# Mutating a minibinder against a Streptomyces SH3 domain-containing protein

The site on this target, an SH3 domain-containing protein from Streptomyces, is built largely from loops and mixes aromatic rings with charged and polar groups. A binder has to cover the nonpolar surfaces while leaving the polar groups either paired or in contact with water. Every structure and verdict on binding here comes from computation, not measurement.

Target sequence: MPYGTVTAPSGVYERQYPSTDSHILGGLAYRAQVGLKCKVRAQNIDGNPVWYLLRDRQAWVAARYVANTGSVPYCNQV

Starting 68-residue minibinder: GFEGFDSELVTDLSVDLDEDDRLVFRFRDKEDGRRYRITIEVERVPGETPEEAFETYARIIFPDARLR

Computed backbone of the complex, before any changes:
């Protein structure tokens, strides 16, 4: 199962919806590892429209700031 | 557009598919009272109806959603 590692030195916000307009549920620190359930294409962040749904909780992170360890399926395929 | 979802997280949820194959979710969040517009690019599944696509993505965004 794929994991993500936070690549942004300031960390990444965990959000209720895959949008920067969404309220923030929490944060992941630089180099934190988190399970990734699936992905969607939504708001484009710095050239990257991909958002990951976390495996262990209903929260979204912008893929722009997260490196994955393997192929992450699209959410409509799981 | 498609309407009629029940969710514990949101009210007034509607979903439309625009001509660029983007699902546009419009809703009011119950926790902060604000209205949102969330756009998802659709990866079409062969044979899937528009209604099935709406349901699939609605459950992804709102896992407690119930289509009526």
């Amino acid at each position: 199962m794929p994991y993500g590692t936070v690549t942004a030195p300031s960390g990444v916000y965990e959000r209720q919806y895959p949008s920067t307009d969404s309220h923030i549920l929490g944060g992941l620190a630089y180099r934190a590892q988190v399970g990734l359930k699936c992905k969607v294409r939504a708001q484009n962040i710095d050239g990257n429209p991909v958002w990951y749904l976390l495996r262990d909780r209903q929260a979204w992170v912008a893929a722009r700031y997260v490196a994955n360890t393997g192929s992450v399926p699209y959410c409509n395929q799981v | 557009g498609f309407e009629g979802f029940d969710s514990e997280l949101v009210t007034d949820l509607s979903v439309d598919l625009d001509e660029d194959d983007r699902l546009v979710f419009r809703f009011r969040d119950k926790e902060d009272g604000r209205r949102y517009r969330i756009t998802i690019e659709v990866e079409r599944v062969p044979g899937e109806t528009p209604e099935e696509a709406f349901e699939t993505y609605a459950r992804i965004i709102f896992p407690d959603a119930r289509l009526r």

At the start, the binder's second and third strands lie against the target loop around Tyr17 and Pro18, and binder Glu41 pairs with target Arg41 through both backbone and side chain. The binder's helix meets target Gln58, Trp60, Cys75 and Asn76. Each mutant is made from, and compared with, the best binder so far, called the baseline.

## 1. p.Glu43Phe

In the prediction, p.Glu43Phe appears inconsequential for binding. This loop position gives up a hydrogen bond to target Tyr74, but the new ring rests against Tyr74 and Arg41, and the backbone bond to target Asn76 persists. The added packing may offset the lost bond. The baseline keeps Glu43.

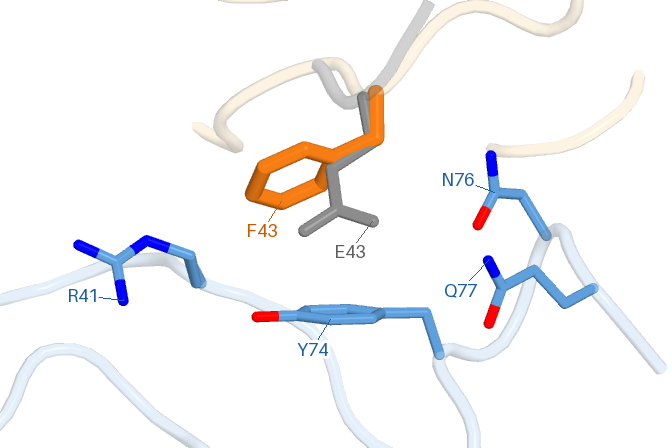
The p.Glu43Phe site, with the old side chain in gray, the new one in orange, and target Arg41, Tyr74, Asn76 and Gln77 in blue. The close-ups each come from a single predicted structure, whose polar contacts are dashed; the text follows the consensus of the predictions, so the two can differ.

## 2. p.Glu31Arg

Here's the takeaway for p.Glu31Arg: predicted binding improves. The loop glutamate has no stable partner, whereas arginine hydrogen-bonds to target Gln16 and Tyr17. Binder Asp32 also gains a bond to target His23. The benefit could come from these bonds or simply from removing a negative charge near the target loop that carries Asp21. This mutant becomes the baseline.

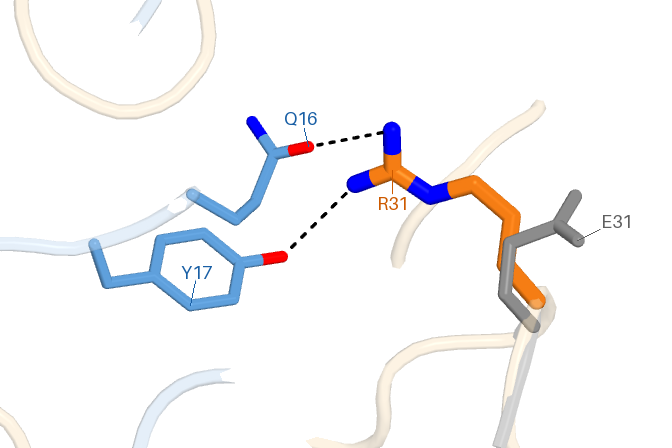
The p.Glu31Arg site with target Gln16 and Tyr17.

## 3. p.Ser14Glu + p.Leu17Asp + p.Arg31Asp + p.Pro63Leu

This mutant is predicted to bind far less tightly than the baseline. Binder Asp31 loses the arginine's hydrogen bonds and only grazes target His23, Leu63 loses the proline's contact with target Gln58, and the binder shifts. Its first-strand positions 14 and 17 have no steady contact before or after, though replacing leucine with a charge could disturb the fold. The effects cannot be separated, and all four mutations are dropped.

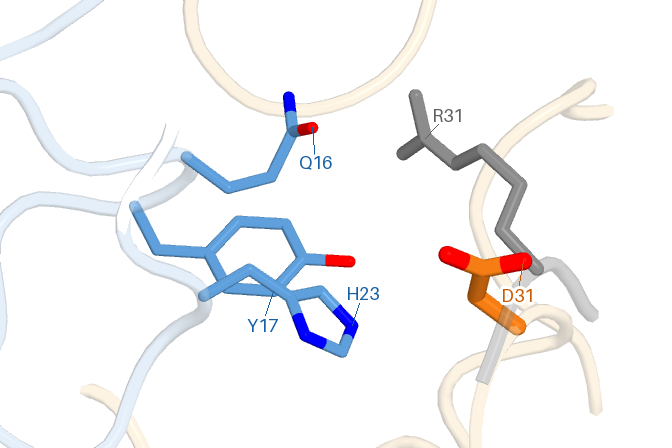
The p.Arg31Asp site with target Gln16, Tyr17 and His23.

## 4. p.Ile38Tyr

The modelled interaction of p.Ile38Tyr loses strength against the baseline. In the third strand, isoleucine sits against target Tyr17 and Pro18, while tyrosine merely brushes target Asp21 and His23. The backbone pairing with target Arg41 moves from binder Glu41 to Glu43, suggesting that the larger ring pushes the strand out of register. Ile38 stays.

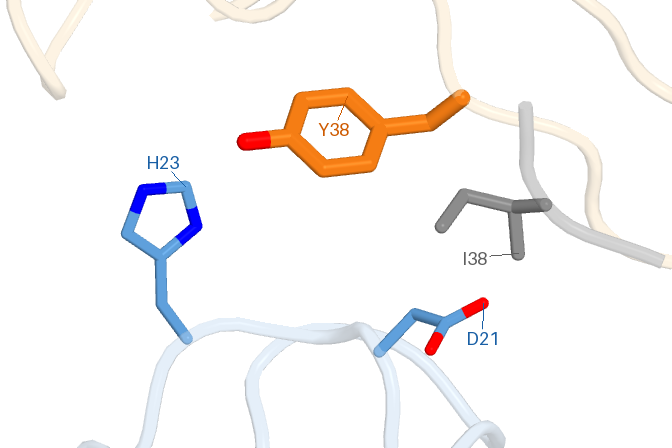
The p.Ile38Tyr site with target Asp21 and His23, the old binder superimposed on the new pose.

## 5. p.Tyr36Leu

The p.Tyr36Leu mutation appears beneficial to predicted binding. In the baseline, this third-strand tyrosine contacts target Asp21 and His23; leucine contacts Tyr17 and Asp21. Binder Arg34 gains a hydrogen bond to the target Asp21 backbone, while binder Asp29 loses its bond to target Tyr17. A smaller nonpolar side chain may let the strand settle better against the loop. Leu36 is carried forward.

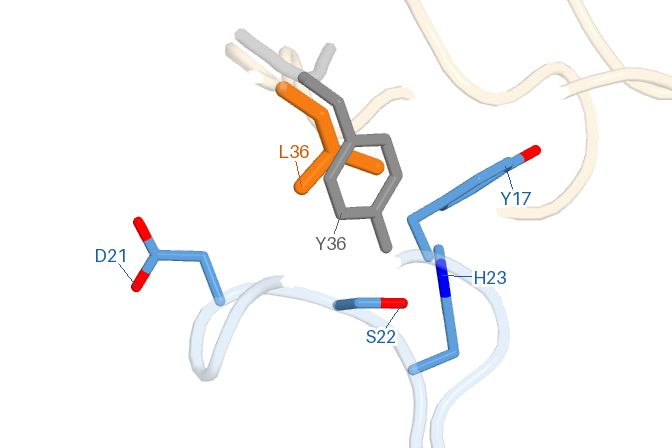
The p.Tyr36Leu site with target Tyr17, Asp21, Ser22 and His23.

## 6. p.Ile40Val

The takeaway for p.Ile40Val is that computed binding deteriorates. Both versions of this third-strand residue touch the target's Val40. However, binder Tyr57 loses its hydrogen bond to target Asn76, and binder Ile61 leaves target Pro18. The extra carbon of isoleucine may help position the binder's helix. Ile40 is retained.

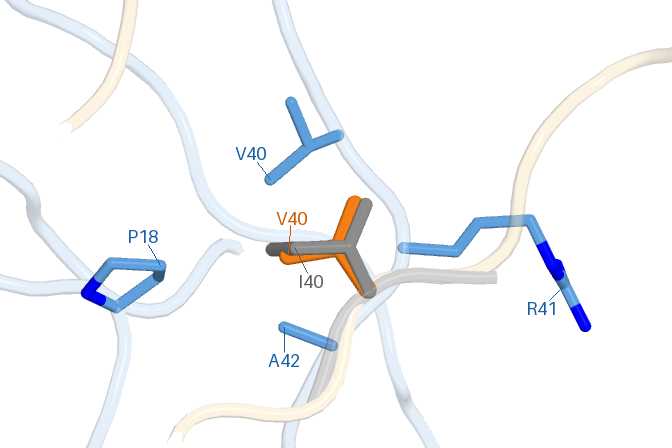
The binder's p.Ile40Val site with target Pro18, Val40, Arg41 and Ala42.

## 7. p.Leu9Ala

Taken alone, p.Leu9Ala is expected to bind less tightly than the baseline. The loop leucine only skims target Gln16, and alanine makes no lasting contact. So small a change at the interface does not readily explain the result. Leu9 stays.

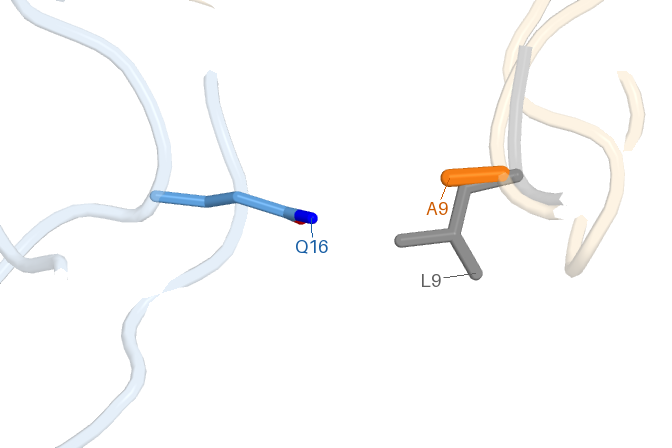
The p.Leu9Ala site with target Gln16.

## 8. p.Arg31His

The predicted interaction of p.Arg31His is weaker than the baseline's. Histidine gives up the hydrogen bond to target Gln16 and leans on target His23, which loses its bond to binder Asp32. In the binder's helix, Tyr57 loses its bond to target Asn76 and Ile61 its contact with target Pro18. The ring may be disturbing its neighbors' interactions. Arg31 stays.

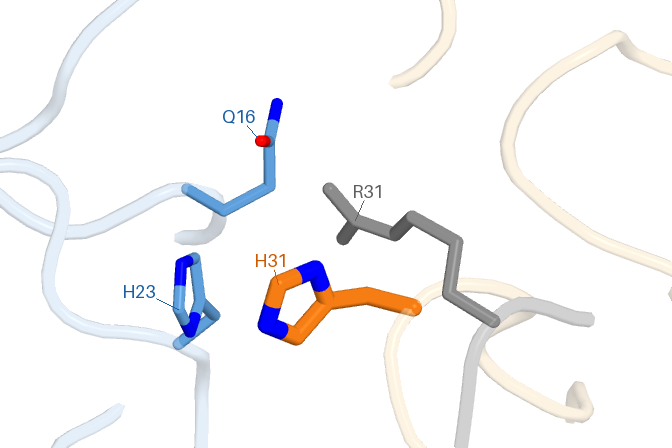
The p.Arg31His site with target Gln16 and His23.

## 9. p.Tyr57Thr

In the model, p.Tyr57Thr appears detrimental to binding. The helix tyrosine both lies against target Asn76 and hydrogen-bonds to it, and threonine does neither. It still has a hydroxyl, but probably lacks the reach to use it. The baseline keeps Tyr57.

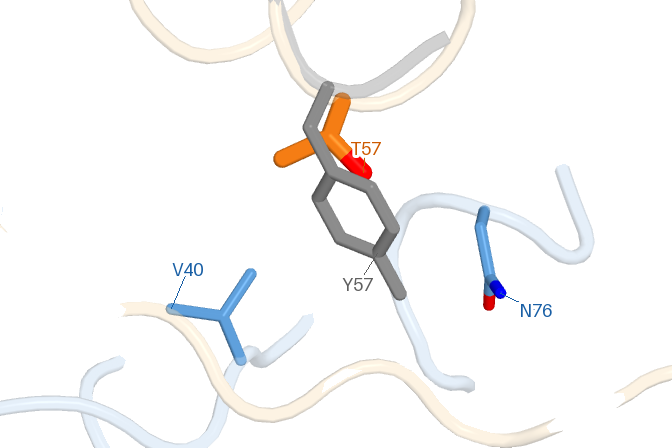
The p.Tyr57Thr site with target Val40 and Asn76.

## 10. p.Ile60Tyr

Here's the takeaway for p.Ile60Tyr: predicted binding deteriorates. The helix isoleucine nestles against target Trp60 and Cys75. Tyrosine keeps the Cys75 contact and the backbone bond to target Gln58, and reaches target Cys38, Leu53 and Val78, hydrogen-bonding to the Val78 backbone. It leaves Trp60, however, and the new contacts apparently do not compensate. Ile60 is retained.

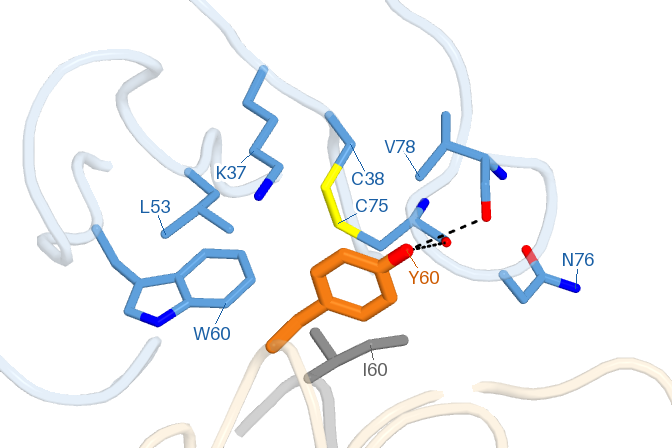
The p.Ile60Tyr site with target residues including Cys38, Leu53, Trp60, Cys75 and Val78.

## 11. p.Arg31Thr

By prediction, p.Arg31Thr may well bind as tightly as the baseline. Threonine loses the hydrogen bond to target Gln16 and finds no replacement, so that bond looks dispensable. Arginine's earlier advantage may owe more to the removal of glutamate, and histidine's penalty to its intrusion at target His23. With no gain, the baseline keeps Arg31.

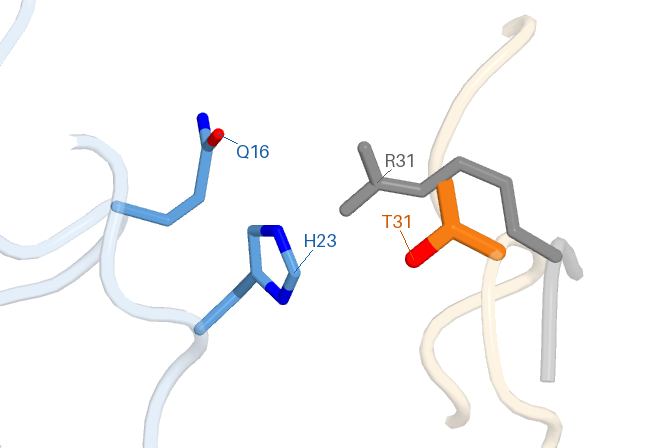
The p.Arg31Thr site with target Gln16 and His23.

## 12. p.Ile61Arg

The computed interaction of p.Ile61Arg loses a great deal of strength. From the helix, isoleucine touches target Tyr17, Pro18 and Trp60, of which arginine keeps only Tyr17. Binder Pro63 also parts from target Gln58. A long, charged side chain probably fits poorly among these nonpolar rings. The mutation is dropped.

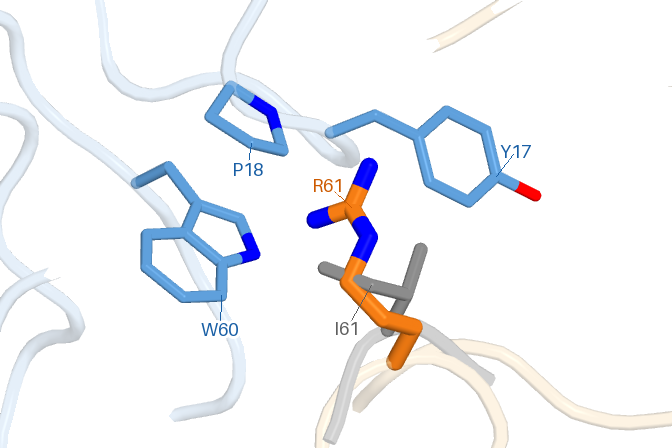
The p.Ile61Arg site with target Tyr17, Pro18 and Trp60.

## 13. p.Pro63Tyr

The p.Pro63Tyr mutation appears detrimental to modelled binding. Proline, in the loop after the helix, rests on target Gln58, whereas tyrosine finds no steady partner. Proline's compact ring and restricted backbone may hold this loop against the target. Pro63 stays.

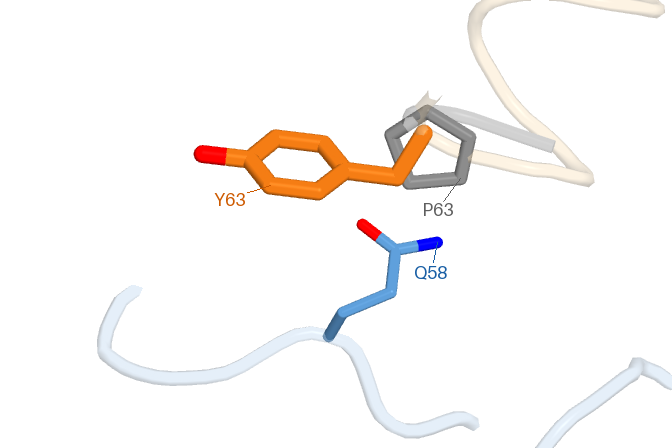
The p.Pro63Tyr site with target Gln58.

## 14. p.Leu67Arg

For p.Leu67Arg, the takeaway is that predicted binding declines. Neither residue engages the target from this loop near the binder's C terminus. The only contact change is a new one between binder Tyr57 and target Val40, which leaves the decline unexplained. Leu67 is retained.

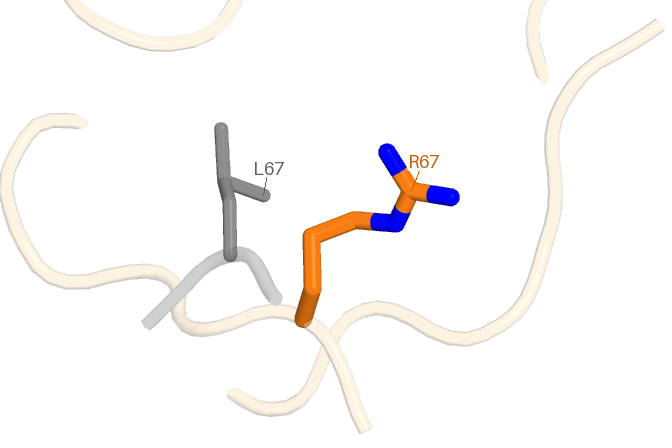
The p.Leu67Arg site, with no target residue near enough to draw.

## 15. p.Asp32Asn + p.Arg34Leu + p.Ile38Ala + p.Glu41Ser

This mutant is expected to bind far less tightly than the baseline. In the binder's third strand, Ser41 loses the salt bridge and backbone pairing with target Arg41, Ala38 trades target Tyr17 and Pro18 for Asp21, and Leu34 loses the bond to the target Asp21 backbone. Binder loop residue Asn32 bonds to that backbone instead of target His23, and the binder repositions. Losing several anchors at once is a plausible cause, but no single mutation can be blamed. None is kept.

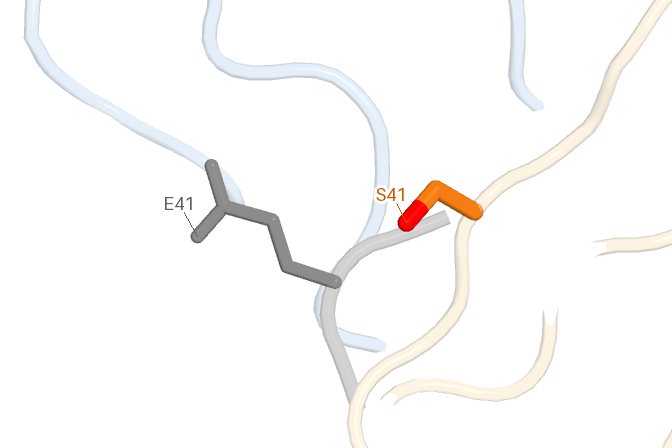
The p.Glu41Ser site, with the old binder superimposed on the new pose and no target residue near enough to draw.

## 16. p.Asp29Gly

The modelled interaction of p.Asp29Gly is far weaker than the baseline's. This second-strand aspartate touches and hydrogen-bonds to target His23, and glycine does neither. The binder moves, losing the links from its Arg31, Arg34 and Leu36 to target Gln16, Asp21 and Tyr17, respectively. Aspartate may organize this region, and glycine's flexibility may also loosen the strand. Asp29 stays.

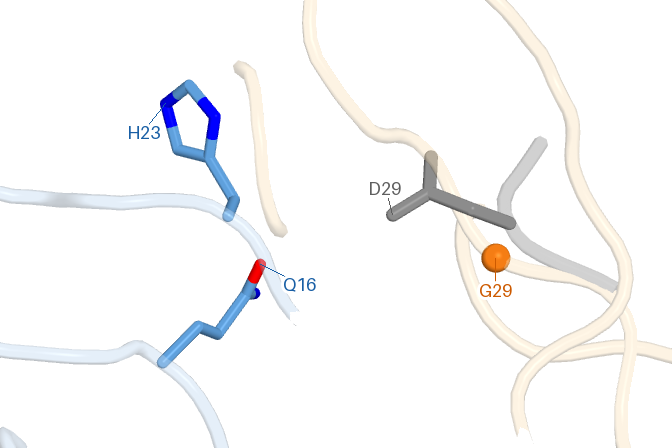
The p.Asp29Gly site with target Gln16 and His23.

## 17. p.Phe2Arg + p.Ser14Thr + p.Asp16Glu + p.Ile61Leu

Together, these mutations appear beneficial to predicted binding. Binder position 2, in a loop, and positions 14 and 16, in the first strand, have no stable target contact before or after. Leu61 keeps target Pro18 but gives up Tyr17 and Trp60, while binder Arg34 gains contact with target His23. The contacts do not clearly explain the gain. Threonine and glutamate generally suit strands better than serine and aspartate, which may help, but no mutation is isolated. All four enter the baseline.

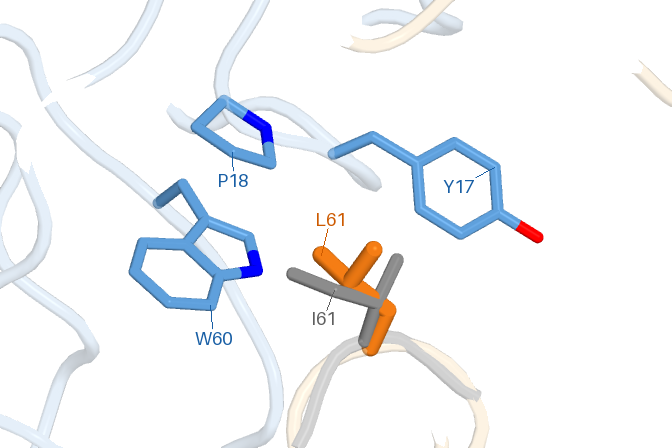
The p.Ile61Leu site with target Tyr17, Pro18 and Trp60.

## 18. p.Gly4Ser

Here's the takeaway for p.Gly4Ser: computed binding deteriorates. Neither residue in this N-terminal loop holds a target contact, so the interface offers no explanation. Glycine may permit a backbone shape that serine disfavors. Gly4 stays.

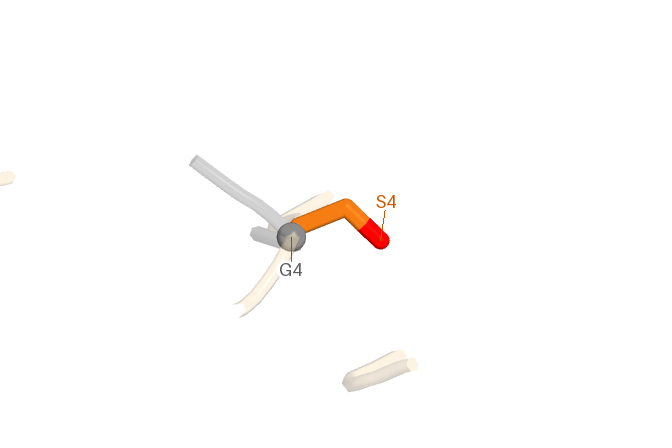
The p.Gly4Ser site, with no target residue near enough to draw.

## The resulting design

The best design is mutant 17, which differs from the start by p.Phe2Arg + p.Ser14Thr + p.Asp16Glu + p.Glu31Arg + p.Tyr36Leu + p.Ile61Leu. Its predicted binding is far better than the starting design's, and its interface is modelled with confidence.

Final sequence: GREGFDSELVTDLTVELDEDDRLVFRFRDKRDGRRLRITIEVERVPGETPEEAFETYARILFPDARLR

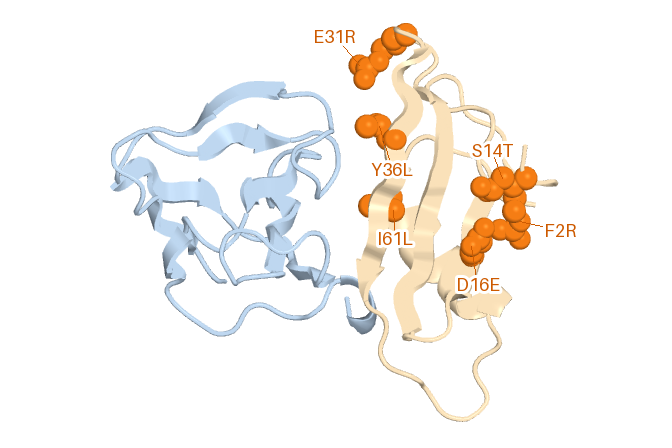
The whole final complex, with the target in pale blue, the binder in pale orange, and side chains that differ from the start as orange spheres.

## What this target wants from a binder

Around target Tyr17, Pro18 and Trp60, the predictions favor medium-sized aliphatic side chains: binder Leu36, Ile38, Ile60, and leucine or isoleucine at 61. Tyrosine fares worse at 36, 38 and 60, and arginine far worse at 61. Binder Phe27 and Phe62 also cover target Tyr17, though neither is varied.

On the polar side, the favored design sets Asp29 and Asp32 against target His23, Arg34 against the target Asp21 backbone, and Glu41 against target Arg41. Of these, only Asp29 is tested alone, and glycine there is very costly in the model. Binder position 31 accepts arginine or threonine, while glutamate and histidine are less favorable.

The predictions also favor binder Tyr57 for reaching target Asn76, Pro63 beside target Gln58, and isoleucine over valine at binder position 40. Residues with little or no target contact should not be assumed free to change, since the substitutions tried at binder Gly4, Leu9 and Leu67 each weaken predicted binding.